Q: The target is an ABM domain-containing protein from unclassified Candidatus Aminicenantes.

Target sequence: MNLRVGRRTGFMIPNPADTKNPSKTRGENMFARVTTLPFLVEKYDEGVRIFKESVVPAAKAQKGFRAAFLLGNRKDGRGLALTFWDDEASAVANEENLYYQEQLIKFLPNFTSDPIREGFEVVVEAR

Starting minibinder: PPSPEEIEERVDRILAREIERRLSQYLRSNTDSSWKDYVRLYRRLSREFKRLYRRFRKMLEAAQ

Backbone model:
């Protein structure tokens, strides 16, 4: 019997070369949570402040946090919050522990419409 | 700008959607769960969201 068969079927001790495929810069893809922040134009700066002073520090305390960006268009008040997590389970965990909802509610008085939340696997990353 | 009443309705609507999202996720992940577990989760979420709503109301009042 050839013991190498178990290694080819992905058993417990993977070959580092197999887990470091050149087409993959990371082992498992990050997961992004994207939330529309449709600010009233006159509340745009307040929205930016809340994200910077409340969302970012709280997000950094959540397990699996990777990065956060707030995109904005000052002309019409449209914002787009992007938070990046180690995996989908990490993002789901901070929705289940109510971190996400606690931060979201702080913005609601400043919106023109309802926020929309969507989740995405990060399938391409470039710097 | 939205009235205080419109803001409150938005808060209620969004929190209700968050409860529904959590319950739907729970059912998909726990296909063999009992009805008792579902009701327990619903009650827990309702309590937590009432707490968040009261905090929001206090925050809004302090900003006035």
């Amino acid at each position: 019997m050839n013991l190498r068969v178990g290694r080819r079927t992905g058993f417990m001790i993977p070959n580092p070369a197999d887990t470091k495929n050149p087409s993959k810069t990371r082992g498992e893809n990050m997961f992004a949570r994207v939330t529309t922040l449709p600010f009233l134009v006159e509340k745009y700066d307040e929205g930016v402040r809340i994200f910077k002073e409340s969302v970012v520090p709280a997000a950094k305390a959540q397990k699996g946090f990777r990065a956060a960006f707030l995109l904005g268009n000052r002309k019409d008040g449209r914002g787009l919050a992007l938070t990046f997590w180690d995996d989908e389970a990490s993002a789901v965990a901070n929705e289940e522990n109510l971190y996400y909802q606690e931060q979201l509610i702080k913005f609601l008085p400043n919106f023109t419409s309802d926020p929309i939340r969507e989740g995405f696997e990060v399938v391409v990353e470039a710097r | 700008p939205p009235s205080p009443e419109e803001i409150e309705e938005r808060v209620d609507r969004i929190l209700a959607r968050e409860i529904e999202r959590r319950l739907s996720q729970y059912l998909r992940s726990n296909t063999d769960s009992s009805w008792k577990d579902y009701v327990r989760l619903y009650r827990r979420l309702s309590r937590e969201f009432k707490r968040l709503y009261r905090r929001f109301r206090k925050m809004l009042e302090a900003a006035q």

A: Every structure and outcome here is computed, and none is measured.

Q: In round one, does the binder's Val11Ala+Arg22Lys variant show enhanced affinity over the starting design?

A: No, predicted affinity is diminished. In the starting design, which remains the incumbent, Val11 in the first helix packs against target Ile105 and Leu108, and Arg22 hydrogen-bonds to the backbone of target Glu96. The variant cannot be placed reliably, so its contacts are unknown and either substitution could be responsible.

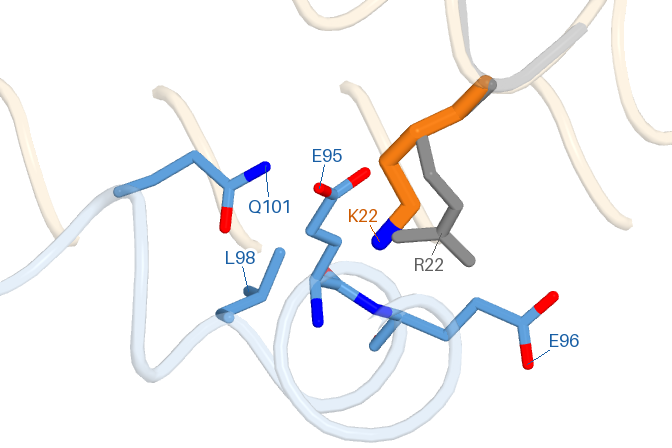
Arg22Lys overlaid on the earlier pose near Glu95, Glu96, Leu98 and Gln101, with the old side chain gray, the new one orange and target residues blue. The close-ups each come from a single predicted structure, whose polar contacts are dashed; the text goes by what most predictions agree on, which may be fewer bonds.

Q: Is Leu15Ile favourable or unfavourable for binding?

A: Neither; it looks neutral in the prediction. Leu15 only grazes target Ile105, and isoleucine makes no lasting contact. The binder shifts, trading some contacts for others, which suggests a peripheral position. The incumbent stays.

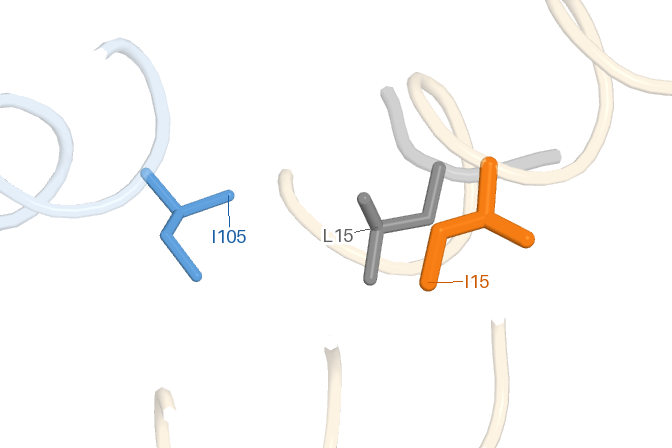
Leu15Ile beside target Ile105.

Q: Is the Glu18Asp variant a weaker or stronger partner for the target?

A: Apparently neither, as modelled. With a shift in pose, the shorter acid keeps the hydrogen bond to target Gln101 and the salt bridge to target Arg117, which probably explains the tolerance. Glu18 is retained.

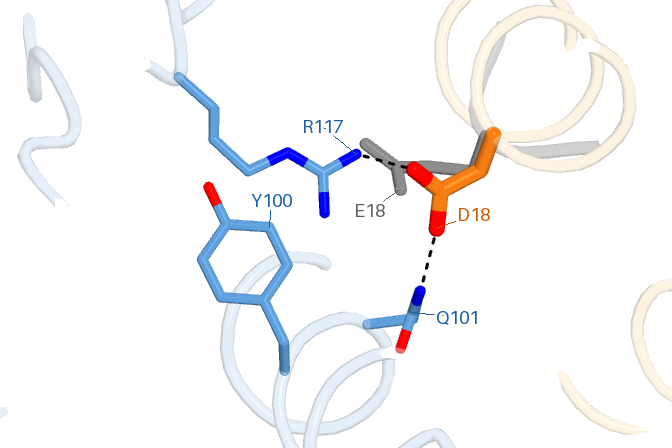
Glu18Asp with target Tyr100, Gln101 and Arg117.

Q: Suppose Ile7Val+Arg13Trp+Glu48Tyr were introduced. What would happen to binding?

A: It would probably weaken, according to the prediction, so the incumbent stands. Ile7 packs on target Pro109, Arg13 pairs with target Asp114, and Glu48, in the second helix, lies against target Leu98. Tryptophan cannot supply that salt bridge, but with no dependable pose the cause is unresolved.

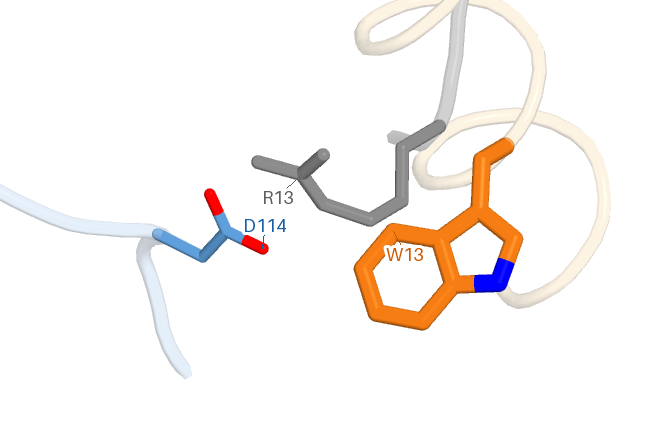
Arg13Trp overlaid on the earlier pose beside target Asp114.

Q: How does Arg22Lys alone look for binding?

A: Poor; predicted binding deteriorates, and arginine stays. No trustworthy pose emerges. Since lysine keeps the charge, the contact with target Glu96 may depend on arginine's reach and its flat, hydrogen-bonding guanidinium group. This substitution could account for round one without Val11Ala.

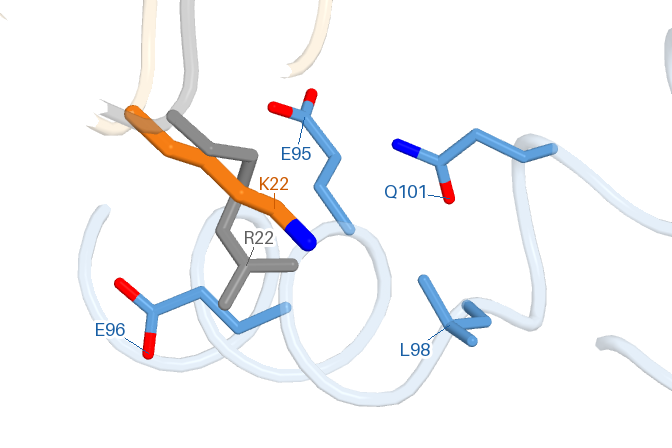
Arg22Lys near target Glu95, Glu96, Leu98 and Gln101.

Q: Assume Arg13His+Leu52Gly+Arg55Gln were introduced. Is binding predicted to drop?

A: Yes, it is predicted to drop, and the variant is set aside. Arg13 and Arg55 form salt bridges with target Asp114 and Glu102 respectively, while Leu52 packs against target Gln101 and Glu102. The replacements give up charge and bulk, and glycine tends to loosen helices. The pose is too uncertain to say which matters.

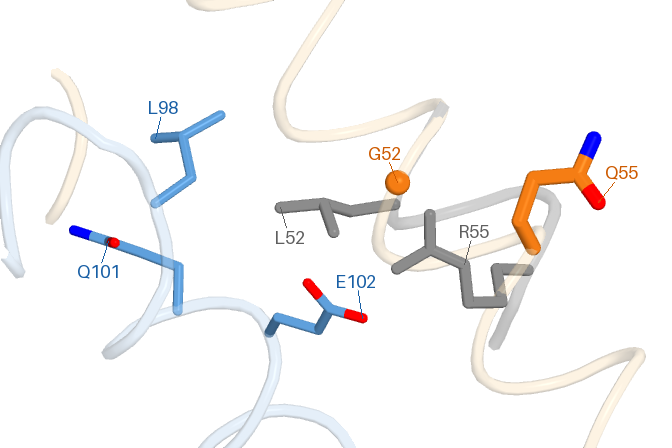
Leu52Gly and Arg55Gln overlaid on the earlier pose near target Leu98, Gln101 and Glu102.

Q: Does Phe49Trp enhance affinity over the incumbent?

A: No, computed affinity is comparable. The larger ring keeps phenylalanine's contact with target Leu98 and also reaches Gln101, while binder Leu60 meets target Pro109 in the shifted pose. There seems to be room here but little reward for filling it, and Phe49 stays.

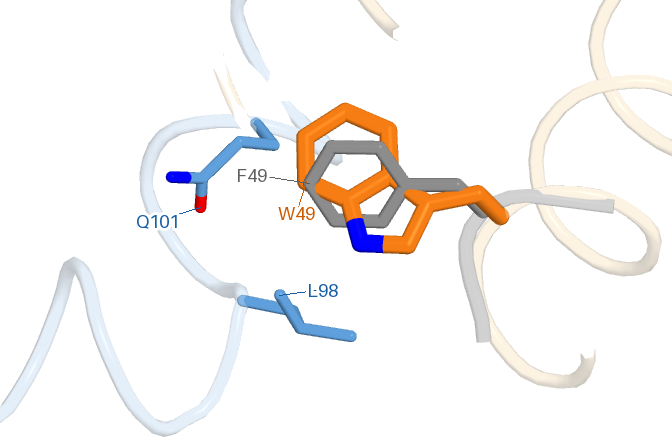
Phe49Trp with target Leu98 and Gln101.

Q: Is Gln25Arg+Arg51Tyr favourable or unfavourable?

A: Favourable in the prediction, and it becomes the incumbent. Gln25 has no stable target contact, whereas Arg25 packs on target Val92 and forms salt bridges with Glu95 and Glu96. Position 51 makes no stable contact either way. A long, positive side chain reaching an acidic patch is the likelier explanation, though it is not tested alone.

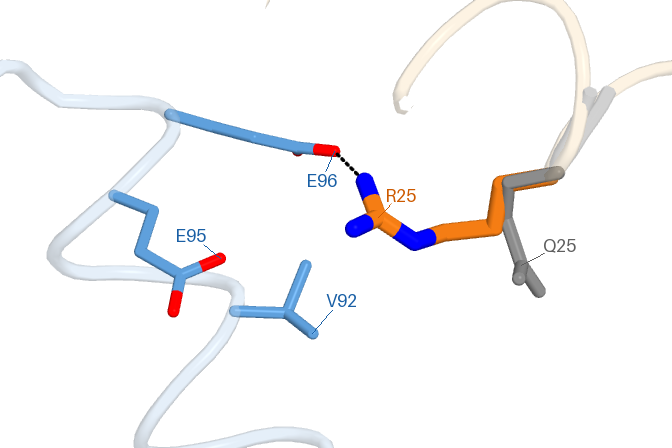
Gln25Arg with target Val92, Glu95 and Glu96, the old binder overlaid on the new pose.

Q: Is the Arg21Glu+Glu48Gln+Met59His variant a weaker or stronger partner?

A: Much stronger, it appears from the model, and all three are carried forward. Arg21 hydrogen-bonds to the backbone of target Arg117 but puts like charges together; Glu21 forms a salt bridge with that arginine instead. Gln48 packs on target Leu98, where Glu48 no longer has a steady contact. His59 exchanges methionine's packing on target Ile105 for packing and a backbone hydrogen bond at Lys106.

Elsewhere, binder Tyr51 reaches target Glu102, and binder Arg17 loses its salt bridge to target Asp114. Turning repulsion into attraction plausibly helps, but the credit cannot be divided.

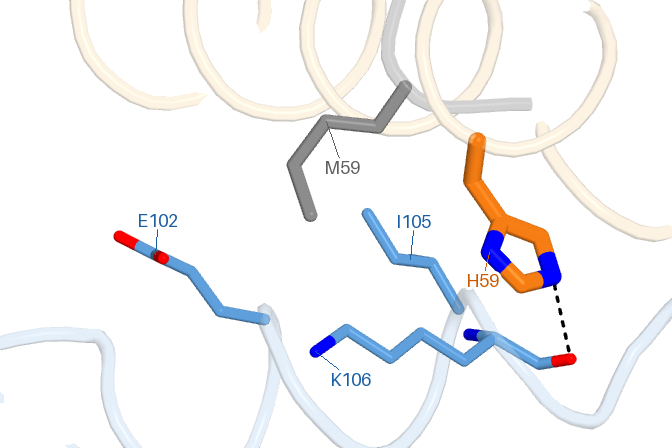
Met59His with target Glu102, Ile105 and Lys106.

Q: Suppose Val11Leu were introduced. What would happen?

A: Binding is predicted to improve, making this the incumbent. Both residues pack on target Leu108, but the binder resettles: Ile7 also reaches Leu108, and Arg10 engages target Ser113 and Asp114 more closely, while some packing elsewhere is lost. Leucine may fit this hydrophobic surface better, and it favours helices more than valine does.

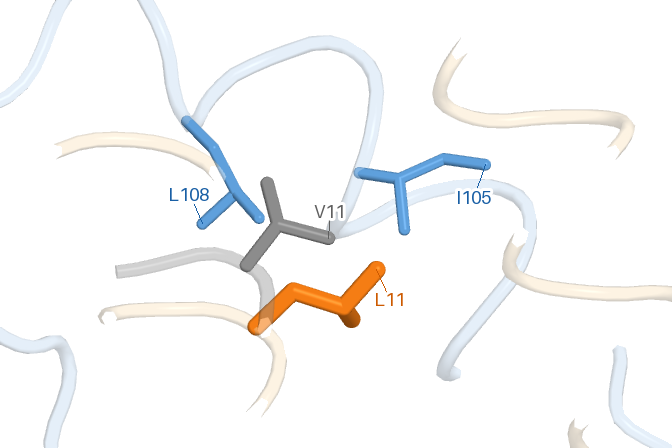
Val11Leu with target Ile105 and Leu108.

Q: How does Leu11Met+Glu18Asp+Phe56Trp look?

A: Very poor; modelled binding deteriorates sharply, and the incumbent holds. Met11 adds target Ile105 to its Leu108 contact, while Trp56 keeps Ile105 but loses Leu108. Asp18 still hydrogen-bonds to target Gln101 but loses the salt bridge to Arg117. Aspartate keeps that bridge in round three, so any cost from it presumably depends on the surrounding design.

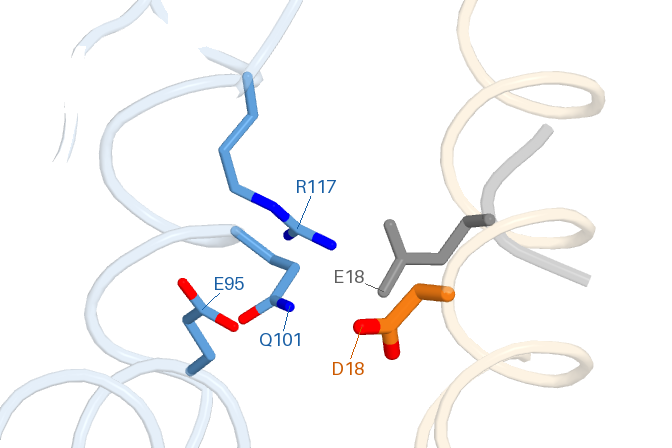
Glu18Asp with target Glu95, Gln101 and Arg117.

Q: Assume Glu18Ala+Glu21Lys+Arg44Lys were introduced. Is binding predicted to drop?

A: Yes, predicted to drop steeply, so none is kept. Ala18 only brushes target Gln101 and cannot pair with Arg117. Lys21 gains a salt bridge to target Glu95 but brings positive charge back beside Arg117. Lys44 loses arginine's faint touch on target Glu96. Removing both acidic partners of Arg117 is a plausible cause, consistent with round nine.

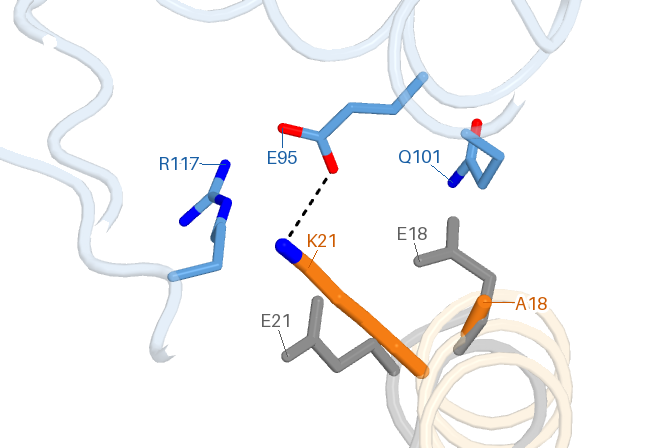
Glu18Ala and Glu21Lys with target Glu95, Gln101 and Arg117.

Q: Does Arg10Met+Tyr42Ser+Phe56Leu enhance affinity?

A: Yes, predicted affinity is enhanced, and this is the new incumbent. Arg10 has a salt bridge to target Asp114 and hydrogen bonds to the backbone of Leu108, Phe111 and Ser113; Met10 merely packs on Leu108 and Ser113. Leu56 keeps target Ile105 but loses Leu108, and position 42 stays off the interface. Binder Pro2 reaches target Pro109 as the pose shifts, but the contacts, mostly losses, do not explain the gain.

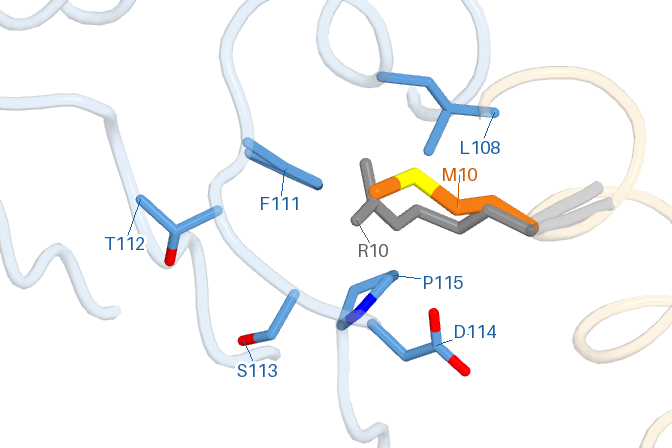
Arg10Met with target Leu108, Phe111, Thr112, Ser113, Asp114 and Pro115.

Q: Is Leu60Trp favourable or unfavourable?

A: Strongly unfavourable in the prediction, so Leu60 stays. Leucine just skims target Pro109, while tryptophan packs on both Leu108 and Pro109. However, the binder moves: Arg44 and Gln48 lose their hydrogen bonds to the backbone of target Glu96, and Tyr51 leaves target Leu98. The bulky ring may be levering the rest of the second helix out of place.

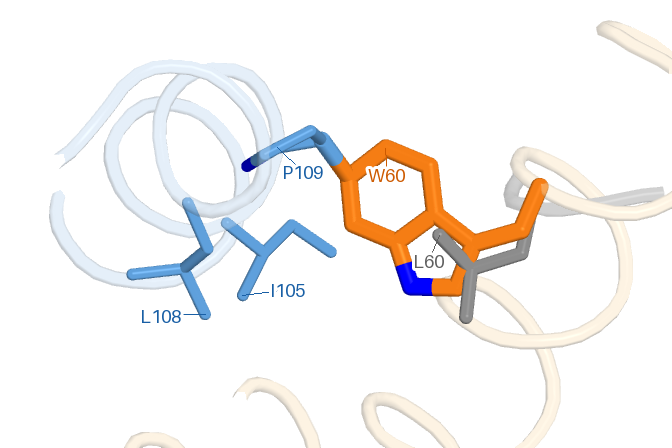
Leu60Trp with target Ile105, Leu108 and Pro109, the old binder overlaid on the new pose.

Q: Is the Arg17Lys+Arg25Gln+Leu56Ala variant weaker or stronger?

A: Weaker, it appears from the model, and the incumbent remains. Position 17 has no steady contact either way, and Ala56 still touches target Ile105. Gln25 loses arginine's packing on target Val92 and its salt bridge to Glu96. That mirrors round eight and supports a role for Arg25, although the smaller residue at 56 may contribute.

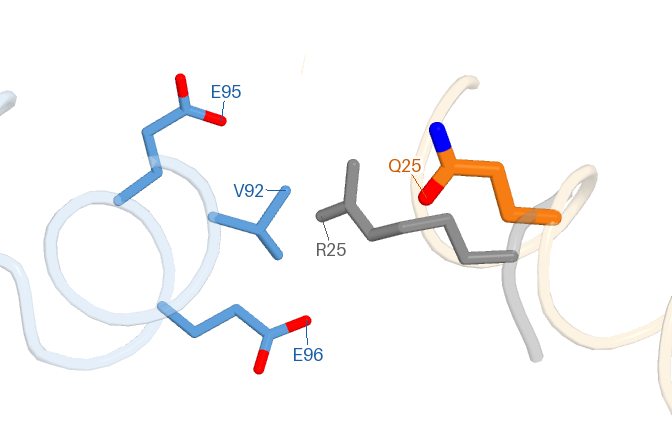
Arg25Gln with target Val92, Glu95 and Glu96.

Q: Suppose Leu52Arg were introduced. What would happen?

A: Binding is predicted to weaken greatly, so leucine is kept. Leu52 nestles against target Leu98, Gln101 and Ile105, and arginine retains only Leu98. In the altered pose, binder Arg22, Arg44 and Gln48 lose their hydrogen bonds to the target backbone at Glu95 and Glu96. A long, charged side chain seems ill-suited to this largely nonpolar site.

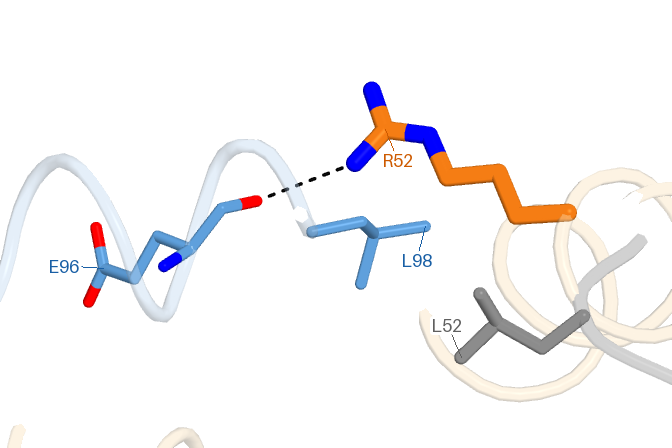
Leu52Arg with target Glu96 and Leu98, the old binder overlaid on the new pose.

Q: How does Ile7Val look?

A: Unremarkable, with predicted binding about unchanged. Valine keeps target Leu108 but lets go of Pro109, which binder Leu60 picks up, perhaps compensating. Ile7 stays, and this tolerance points toward the other substitutions in round four.

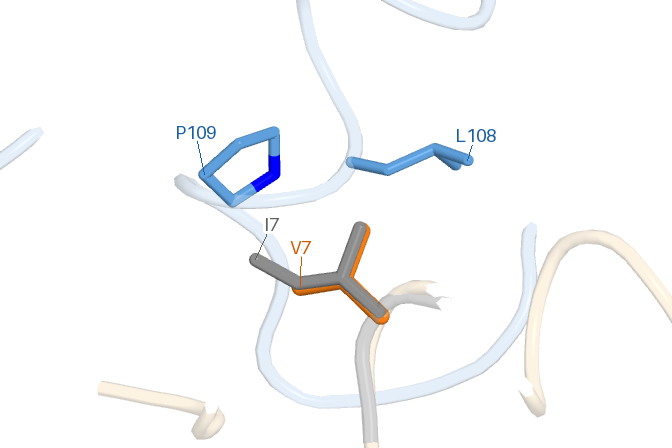
Ile7Val with target Leu108 and Pro109.

Q: Which design is best overall?

A: The incumbent from round thirteen, predicted to bind far better than the start, with a confidently modelled interface. It carries Arg10Met+Val11Leu+Arg21Glu+Gln25Arg+Tyr42Ser+Glu48Gln+Arg51Tyr+Phe56Leu+Met59His.

Final sequence: PPSPEEIEEMLDRILAREIEERLSRYLRSNTDSSWKDYVRLSRRLSRQFKYLYRRLRKHLEAAQ

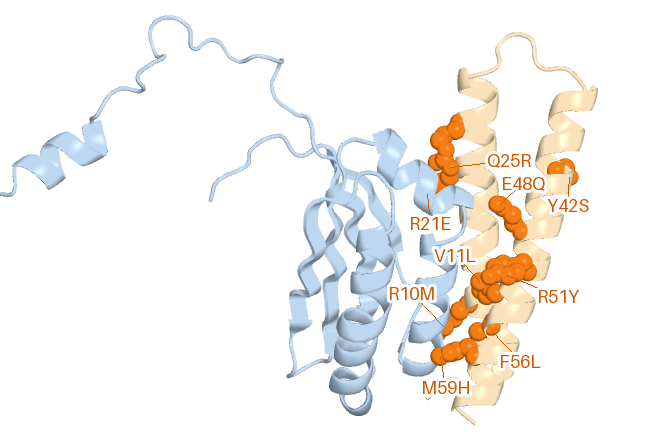
The final complex, with the target pale blue, the binder pale orange and side chains that differ from the start as orange spheres.

Q: What does this target want from a binder?

A: The predictions favour medium-sized hydrophobic side chains at binder positions 7, 10, 11, 14, 52 and 56, covering the target surface around Leu98, Leu104, Ile105, Leu108 and Pro109. Leucines at 11 and 52 have the most direct support.

Around that core, they favour matched charges: binder Glu18 and Glu21 facing target Arg117, Arg13 facing Asp114, and Arg22 and Arg25 at the acidic Glu95 and Glu96 patch. In the best model, binder Arg44, Gln48 and His59 also hydrogen-bond to the target backbone, and Tyr51 to target Glu102, though several of these preferences rest on combined substitutions.

The predictions argue against lysine at 22, arginine at 52, tryptophan at 60 and, less directly, positive charge at 21 or losing the acid at 18. An added contact seems worthwhile only if the rest of the interface stays seated.